# Mutating an antibody against a HigA antitoxin

The surface this antibody covers is mostly helical, with acidic side chains beside a nonpolar patch of phenylalanine, proline and methionine. It belongs to a bacterial addiction module antidote protein of the HigA family.

Target sequence: MDKELADIHPGEILFEDFLKPMNLSAYKLAKDTKIDPKRISDIVHGRRAISVDTALRFSQYFGNSAEFWLNIQNHFDLEQKKKELKKELKEIRRFIPIEKAS

Starting antibody Fv: VH: EVKLVESGGGLVKPGGSLKLSCAASGFDLGDNVMSWVRQTPEKRLEWVATIYQVSGAIYSLDSVKGRFTFFRDNARNTLYLQMSSLRSEDTAMYFCSRNSPGSYLTYWGQGTLVTVSS VL: DVLMTQTPLSLPVGLGDQASISCRSSQSLYSPFGYDKLEWYLQKPGQSPKLLIYKNSNRASGVPDRFSGSGSGTDFTLKISRVEAEDLGVYYCFQSYDNLPTFGGGTKLEIK

Predicted starting complex, target first:
Amino acid sequence: MDKELADIHPGEILFEDFLKPMNLSAYKLAKDTKIDPKRISDIVHGRRAISVDTALRFSQYFGNSAEFWLNIQNHFDLEQKKKELKKELKEIRRFIPIEKAS
Amino acid sequence: EVKLVESGGGLVKPGGSLKLSCAASGFDLGDNVMSWVRQTPEKRLEWVATIYQVSGAIYSLDSVKGRFTFFRDNARNTLYLQMSSLRSEDTAMYFCSRNSPGSYLTYWGQGTLVTVSS
Amino acid sequence: DVLMTQTPLSLPVGLGDQASISCRSSQSLYSPFGYDKLEWYLQKPGQSPKLLIYKNSNRASGVPDRFSGSGSGTDFTLKISRVEAEDLGVYYCFQSYDNLPTFGGGTKLEIK
């Protein structure tokens, strides 16, 4: 797992790997994908997650898979949640199965 | 594990051509942004190009435009640099790198040496 | 183009000393995401460059905490709080702000 990808909001990936090198504005992206411009701005600035609907629209527009967007979002969410729940997760005892002799 | 192996370097006369390869393993080349960087005999590092896989955008040094062509073969998981009209100032160790948005040149290969000399 | 000016060009140190390397950019590297697009690389003798610091202050995986990056905007500093023999090599700063990224000239860290 790439540590840098796990720590980076998907909006930063959208900007750095797509918008900036393509000279594509957030406004034009919003217009061409028919997503509310405020929603795109929030994604780019790290305030909003990429939903399944947005991932499908980005996939159609950019030509990559919807799974690309969902996987980077899932990795980010998982890493953030691990930090938030660290103490609570340590309180959950691992299930120890009782092996049944047959 | 991410691994990059450059090859194809050698000795060539001014005006000559050379094709470099960057074989990638541990990740899918087609899903990643890739760069070429060179190091001169004076140990200066110089970014050469970045190849954005989805957009098809290629950014490169002005001094290599029209002389260097960048392309990849996703089936072989290999990035290529075709050099032509080589000059003495192109003499360098050539590295390929996989980019990340949070850190541009995150993973580096070992490099392949290109020497342009009469 | 963004010019990256690195000083000093050579930095002799004793083992255990603190080292400080300066990097200045010709324009601000501050991104819309609230950090500077500034990286530091170390090239040890006989090796390829390796990422040391990204986003100006974040250590890459496996980098000891004696390395720290600071500064903002156009003025950046890499510090090594206690130099070890494995830290010797050439340090490069790098801006990744625009589509035409550039390196500093390098600083050779060597035994005094």
């Amino acid at each position: 797992m790439d540590k840098e990808l796990a720590d980076i909001h998907p909006g930063e990936i959208l900007f750095e790997d797509f918008l900036k090198p393509m000279n594509l504005s957030a406004y034009k992206l919003a217009k061409d994908t028919k997503i509310d411009p405020k929603r795109i701005s929030d994604i780019v600035h790290g305030r909003r997650a990429i939903s399944v609907d947005t991932a499908l629209r980005f996939s159609q527009y950019f030509g990559n898979s919807a799974e690309f967007w969902l996987n980077i979002q899932n990795h980010f969410d998982l890493e953030q949640k691990k930090k938030e729940l660290k103490k609570e997760l340590k309180e959950i005892r691992r299930f120890i199965p009782i092996e049944k002799a047959s | 594990e991410v691994k990059l192996v450059e090859s194809g370097g050698g000795l060539v006369k001014p005006g000559g051509s050379l094709k470099l390869s960057c074989a990638a393993s541990g990740f899918d080349l087609g899903d990643n942004v890739m760069s070429w960087v060179r190091q001169t005999p004076e140990k200066r590092l110089e970014w050469v190009a970045t190849i954005y896989q989805v957009s098809g955008a290629i950014y490169s040094l002005d001094s290599v435009k029209g002389r260097f062509t960048f392309f990849r073969d996703n089936a072989r998981n290999t990035l290529y640099l075709q050099m032509s009209s080589l000059r003495s100032e192109d003499t360098a160790m050539y590295f390929c790198s996989r980019n990340s948005p949070g850190s541009y040149l995150t993973y580096w290969g070992q490099g392949t040496l290109v020497t342009v000399s009469s | 183009d963004v010019l990256m000016t690195q000083t000093p060009l050579s930095l002799p140190v004793g083992l255990g000393d603190q080292a400080s390397i300066s990097c200045r950019s010709s324009q601000s590297l501050y991104s819309p995401f609230g950090y500077d697009k500034l990286e530091w690389y170390l090239q040890k003798p006989g090796q390829s460059p390796k990422l040391l610091i990204y986003k100006n202050s974040n250590r890459a995986s496996g980098v000891p905490d004696r390395f720290s990056g600071s500064g903002s905007g156009t003025d950046f500093t890499l510090k090594i709080s206690r130099v070890e023999a494995e830290d010797l090599g050439v340090y490069y700063c790098f801006q990744s702000y625009d589509n035409l990224p550039t390196f500093g000239g390098g600083t050779k860290l060597e035994i005094k």

Numbering runs sequentially along each chain, without an antibody scheme. Binder residues are marked heavy or light, and all others are the target's. Every structure and outcome here comes from computational prediction rather than measurement. The starting design serves as the first lead.

## Trial 1

Heavy Val33 rests against Asp17, heavy Arg98 forms a salt bridge with Asp2, and light Tyr35 hydrogen-bonds to Glu12. Do isoleucine, serine and proline in their respective places make a weaker binder?

Yes, predicted binding is weaker. Isoleucine still meets Asp17, serine bonds to Lys3 instead of Asp2, and proline makes no lasting contact. Giving up partners for the target's acids probably hurts, though no single mutation can be blamed.

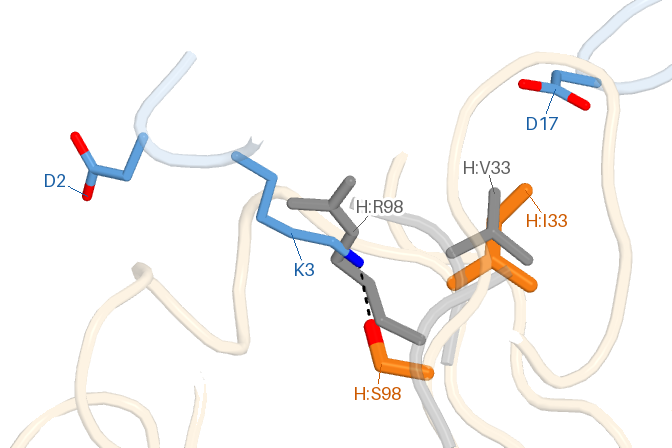
Isoleucine and serine in place of heavy Val33 and Arg98, with old side chains gray, new ones orange, and target Asp2, Lys3 and Asp17 blue. Each close-up shows one of several predicted models, with close polar atoms joined by dashes; a bond that most other predictions lack is treated as absent in the text.

## Trial 2

Heavy Ser55 lies against Met22. Is asparagine in its place good or bad for binding?

Good, according to the prediction, and this becomes the current lead. Asparagine only grazes Met22, Phe62 and Gly63, but heavy Gln53 now reaches Phe18, while light Lys55 loses its salt bridge to Glu12. The benefit may come from how CDR-H2 settles.

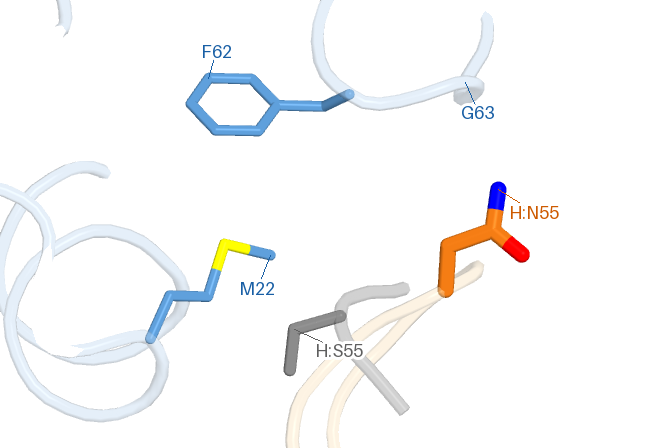
Asparagine in place of heavy Ser55, with Met22, Phe62 and Gly63.

## Trial 3

Light Lys37 pairs with Glu16, light Tyr54 brushes Glu4, and light Lys55 skims Asp7, Ile8 and Glu12. With arginine, phenylalanine and valine in their respective places, which way does binding move?

Sharply downward in the prediction. Arginine pairs with Glu12 instead, phenylalanine leans on Glu4, and valine has no stable contact. Losing the Glu16 salt bridge may contribute, but the mutations' effects cannot be separated.

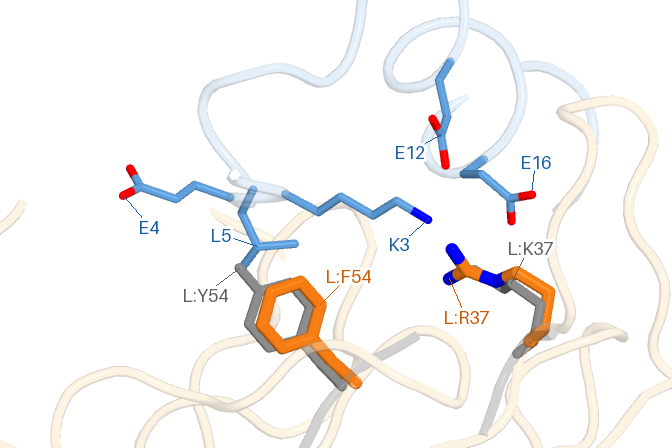
Arginine and phenylalanine in place of light Lys37 and Tyr54, with Glu4, Glu12 and Glu16.

## Trial 4

Does tyrosine in place of heavy Val33, the CDR-H1 residue against Asp17, improve affinity?

No, predicted affinity drops. Tyrosine keeps that contact and CDR-H3 gains hydrogen bonds to Asp17, but heavy Gln53 leaves Phe18 and heavy Pro101 leaves Ile8. Among these neighbors, the larger ring may disturb nonpolar packing.

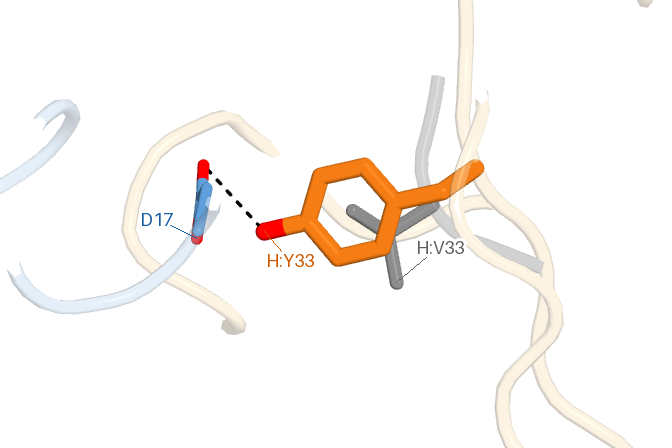
Tyrosine in place of heavy Val33, with Asp17.

## Trial 5

Heavy Gln53 in CDR-H2 hydrogen-bonds to Asp17 and touches Phe18. True or false: isoleucine in its place would outperform the current lead?

True, it is predicted to bind better, and it is carried forward. Isoleucine nestles against Phe18, Asn64 and Phe68. Its particular nonpolar shape seems to suit this aromatic patch well enough to outweigh the lost hydrogen bond.

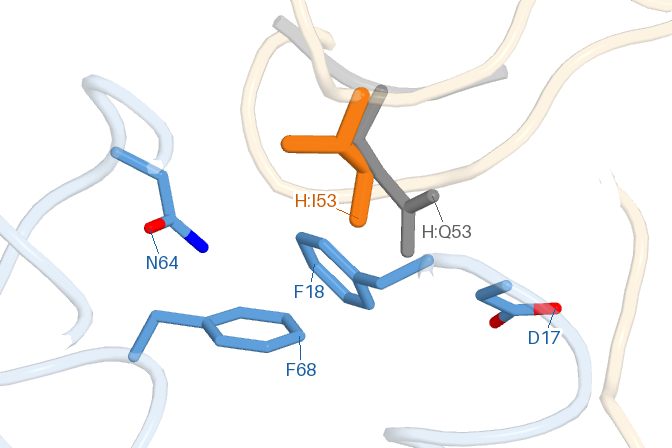
Isoleucine in place of heavy Gln53, with Asp17, Phe18, Asn64 and Phe68.

## Trial 6

Heavy Tyr59 touches Pro21 and bonds to its backbone, heavy Ser103 has no regular partner, and light Lys55 grazes Ile8. Are arginine, isoleucine and arginine in their respective places affinity-enhancing, affinity-reducing or neutral?

Neutral, as modelled, so the current lead stays. Heavy Arg59 keeps the backbone bond, heavy Ile103 meets Ile8, and light Arg55 touches Ile8 and pairs with Glu12. These additions may merely offset the lost packing against Pro21.

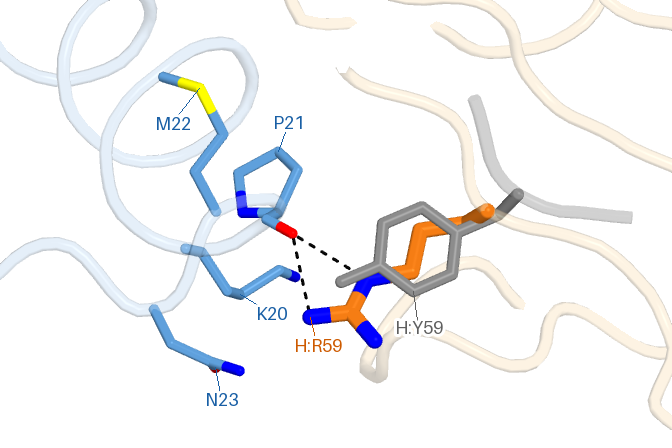
Arginine in place of heavy Tyr59, with Lys20, Pro21, Met22 and Asn23.

## Trial 7

Heavy Ile53 sits against Phe18, Asn64 and Phe68. Does leucine in its place make a weaker binder?

Yes, far weaker in the prediction. Leucine holds no lasting contact, and heavy Val54 loses Met22 and Phe62, although heavy Asn55 engages Asp17, Phe18 and Met22. Leucine and isoleucine match in size, so the position of the branch probably matters for seating this loop.

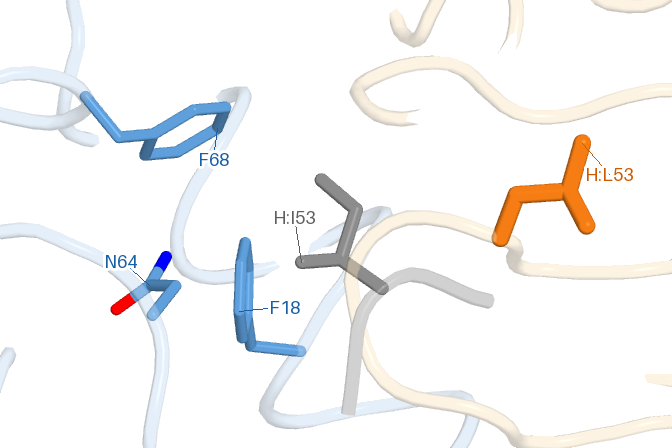
Leucine in place of heavy Ile53, with Phe18, Asn64 and Phe68.

## Trial 8

Heavy Ser103 lacks a firm contact, light Tyr54 rests on Glu4, and light Ser61 just reaches Glu4. Are asparagine, histidine and glutamine in their respective places good or bad for binding?

Neither: predicted binding is about the same. None of the new residues engages the target consistently, and heavy Ser100 lets go of Asp2 and Leu5. These contacts appear to contribute little.

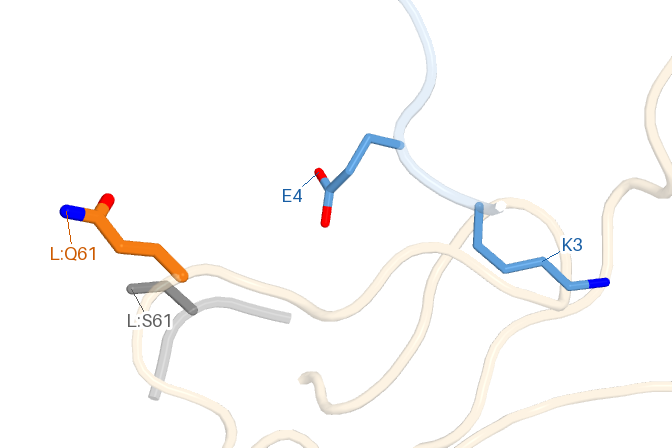
Glutamine in place of light Ser61, with Lys3 and Glu4.

## Trial 9

Light Tyr97 in CDR-L3 hydrogen-bonds through its backbone to Lys20. In which direction does isoleucine in its place move binding?

In neither direction, by the prediction. Isoleucine makes the same bond, which presumably survives because it does not involve the side chain.

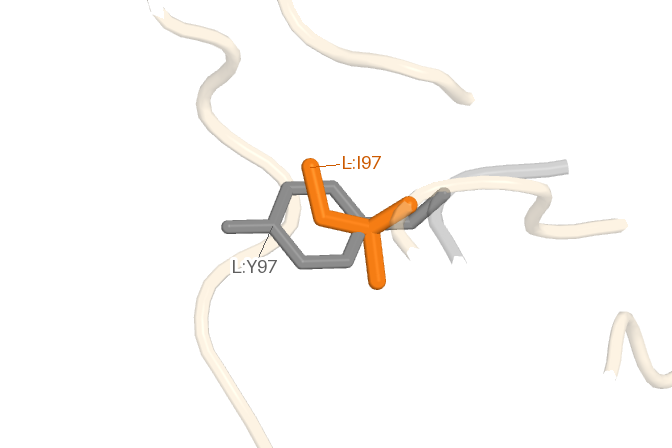
Isoleucine in place of light Tyr97, with no target residue near enough to draw.

## Trial 10

Heavy Val33 touches Asp17, heavy Tyr52 lies across Asp17 and Pro21, and heavy Ser103 has no settled partner. Do tryptophan, serine and glycine in their respective places improve affinity?

No, computed affinity holds steady, though the antibody shifts on the target. Tryptophan spans Asp17, Phe18 and Phe68, serine disengages, and glycine's backbone bonds to Asp17. Heavy Ile53 loses Phe18 and heavy Tyr59 its bond to Pro21, so gains and losses plausibly cancel.

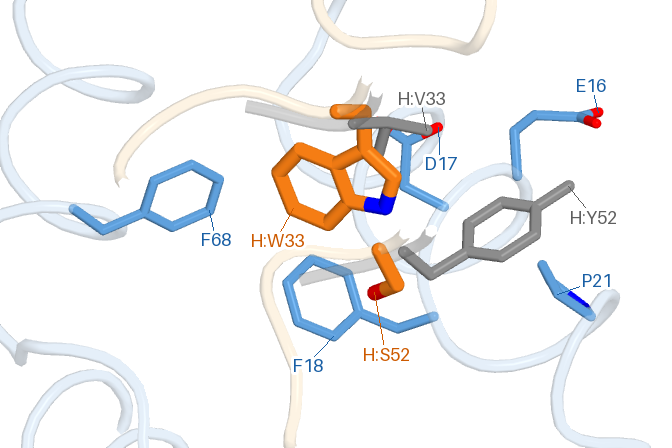
Tryptophan and serine in place of heavy Val33 and Tyr52, with Asp17, Phe18, Pro21 and Phe68.

## Trial 11

Heavy Tyr52 covers Asp17 and Pro21, heavy Tyr59 bonds to Pro21's backbone, and light Tyr54 touches Glu4. True or false: aspartate, phenylalanine and proline in their respective places would outperform the current lead?

False, the variant is expected to bind far worse. Aspartate meets Met22, phenylalanine touches Pro21 and Met22 without the hydrogen bond, and proline loses Glu4. CDR-H3 also loses hydrogen bonds to Asp2. A charge beside nonpolar methionine, a missing hydroxyl or a proline-strained framework could each contribute.

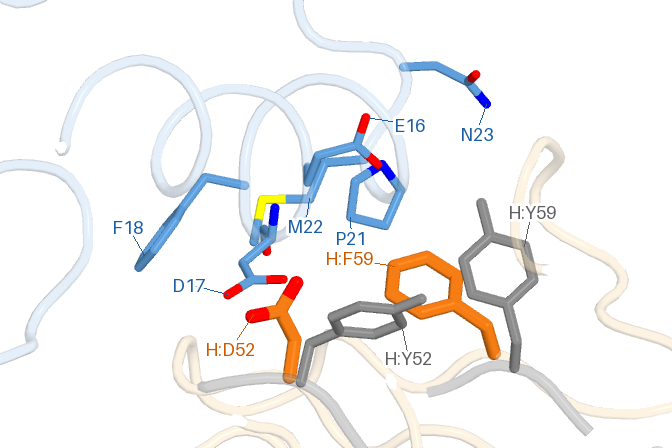
Aspartate and phenylalanine in place of heavy Tyr52 and Tyr59, with Asp17, Pro21 and Met22.

## Trial 12

Heavy Tyr107 in CDR-H3 both touches and hydrogen-bonds to Asp2. Would you class phenylalanine in its place as affinity-enhancing, affinity-reducing or neutral?

Neutral, in the prediction. The ring stays against Asp2, while its hydrogen bond and that of heavy Ser100 disappear. The hydroxyl therefore seems dispensable.

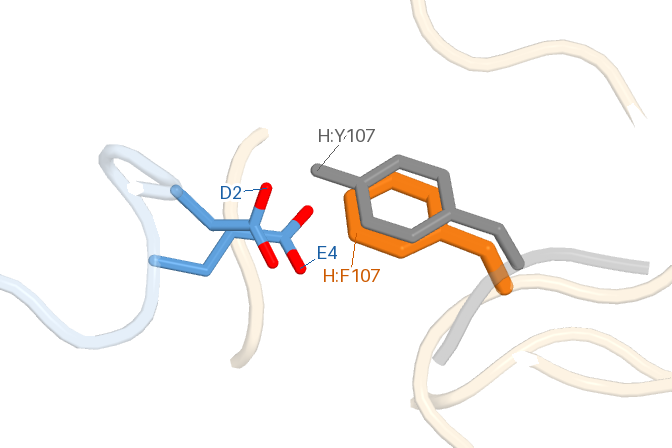
Phenylalanine in place of heavy Tyr107, with Asp2 and Glu4.

## Trial 13

Light Phe33 in CDR-L1 leans on Glu12 and Phe15. Does tyrosine in its place weaken binding?

Predicted binding is no weaker, just equivalent. Tyrosine keeps those contacts and adds hydrogen bonds to the backbone of Gly11 and Val44. The bonds may only repay the cost of stripping water from the hydroxyl.

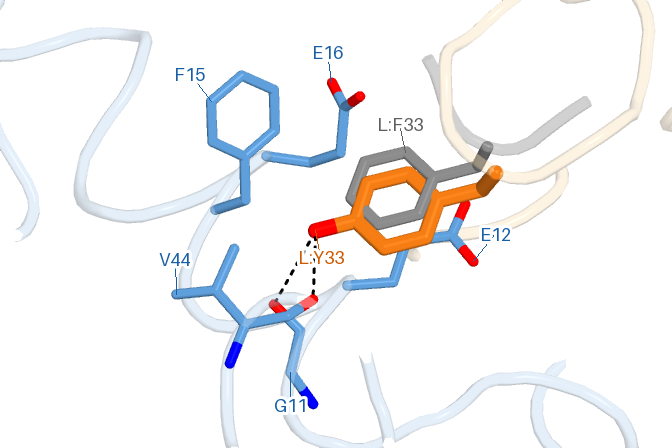
Tyrosine in place of light Phe33, with Gly11, Glu12, Phe15 and Val44.

## Trial 14

Is leucine in place of light Tyr54, a framework residue against Glu4, good or bad for binding?

Neither good nor bad, as computed. Leucine fails to hold Glu4, suggesting that the ring's contact there is worth little.

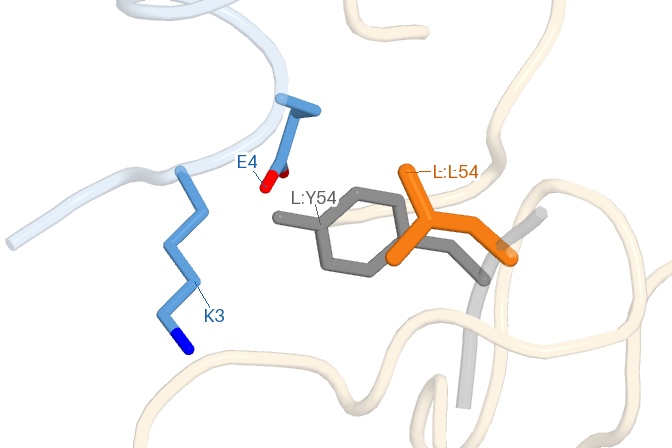
Leucine in place of light Tyr54, with Lys3 and Glu4.

## Trial 15

Heavy Ala57 scarcely reaches Met22, while heavy Ser103 and heavy Tyr104 have no consistent contacts. With valine, asparagine and arginine in their respective places, which way does binding move?

Upward: predicted binding improves, and this becomes the current lead. Valine fits against Pro21 and Met22, arginine forms a salt bridge with Glu12, and asparagine remains unengaged. The backbone of heavy Gly102 also bonds to Asp17. Fuller nonpolar packing and charge pairing are both plausible causes, but neither is tested alone.

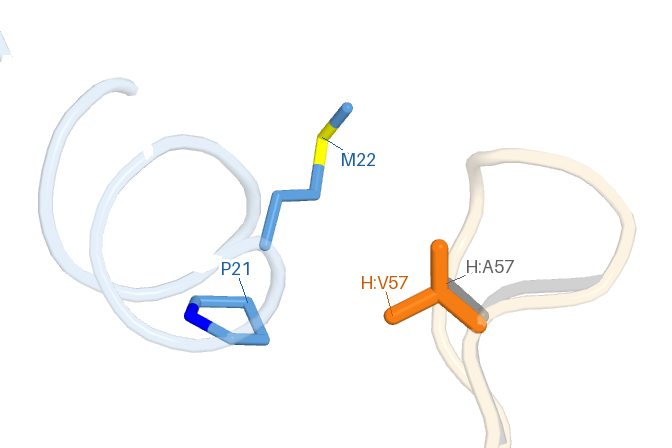
Valine in place of heavy Ala57, with Pro21 and Met22.

## Trial 16

Heavy Asp31 in CDR-H1 lies against Phe68. Does alanine in its place improve affinity?

No, modelled affinity is steady, and the current lead stays. Alanine only brushes Phe68, but a carboxylate probably gains little from an aromatic neighbor anyway.

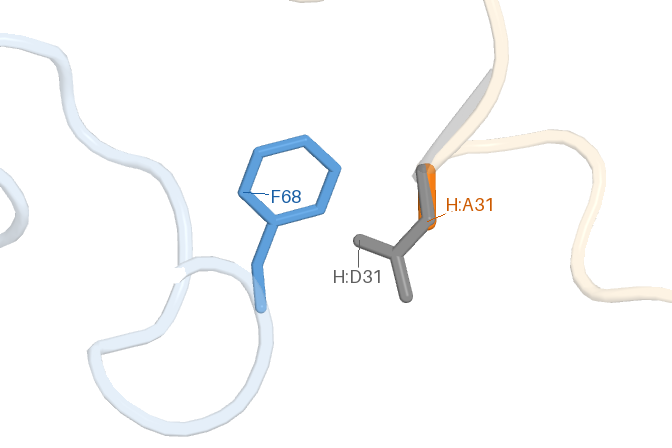
Alanine in place of heavy Asp31, with Phe68.

## What this target wants

The best design comes from trial 15 and is predicted to bind far better than the start, with a confidently modelled interface. Its heavy chain carries asparagine in place of Ser55, isoleucine in place of Gln53, valine in place of Ala57, asparagine in place of Ser103 and arginine in place of Tyr104.

Final sequence: VH: EVKLVESGGGLVKPGGSLKLSCAASGFDLGDNVMSWVRQTPEKRLEWVATIYIVNGVIYSLDSVKGRFTFFRDNARNTLYLQMSSLRSEDTAMYFCSRNSPGNRLTYWGQGTLVTVSS VL: DVLMTQTPLSLPVGLGDQASISCRSSQSLYSPFGYDKLEWYLQKPGQSPKLLIYKNSNRASGVPDRFSGSGSGTDFTLKISRVEAEDLGVYYCFQSYDNLPTFGGGTKLEIK

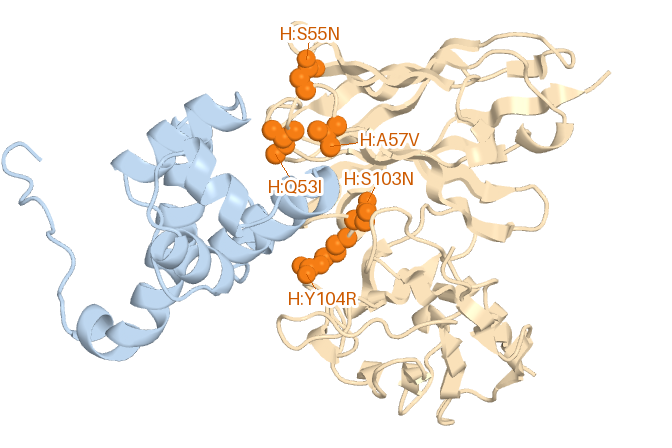
The final complex, with the target pale blue, the binder pale orange and side chains that differ from the start as orange spheres.

The predictions favor a closely fitted, largely nonpolar CDR-H2 over Phe18, Pro21, Met22, Phe62 and Phe68. Isoleucine at heavy 53 is the clearest preference. Valines at heavy 54 and 57 and tyrosines at heavy 52 and 59 complete that surface, while light Phe33 covers Phe15, Val44 and His45.

They also appear to favor positive partners for the target's acids: heavy Arg98 for Asp2, light Lys37 for Glu16, and heavy Arg104 and light Lys55 for Glu12. That evidence comes from combined mutations and is less certain. CDR-L3 holds Lys20 largely through backbone bonds, and light 97 accepts isoleucine as readily as tyrosine.

The predictions disfavor leucine at heavy 53, tyrosine alone at heavy 33, and combinations that remove the Asp2 or Glu16 salt bridge or both CDR-H2 tyrosines. Hydroxyls at light 33 and heavy 107 make little computed difference, so an extra hydrogen bond is not in itself a reason to keep a mutation.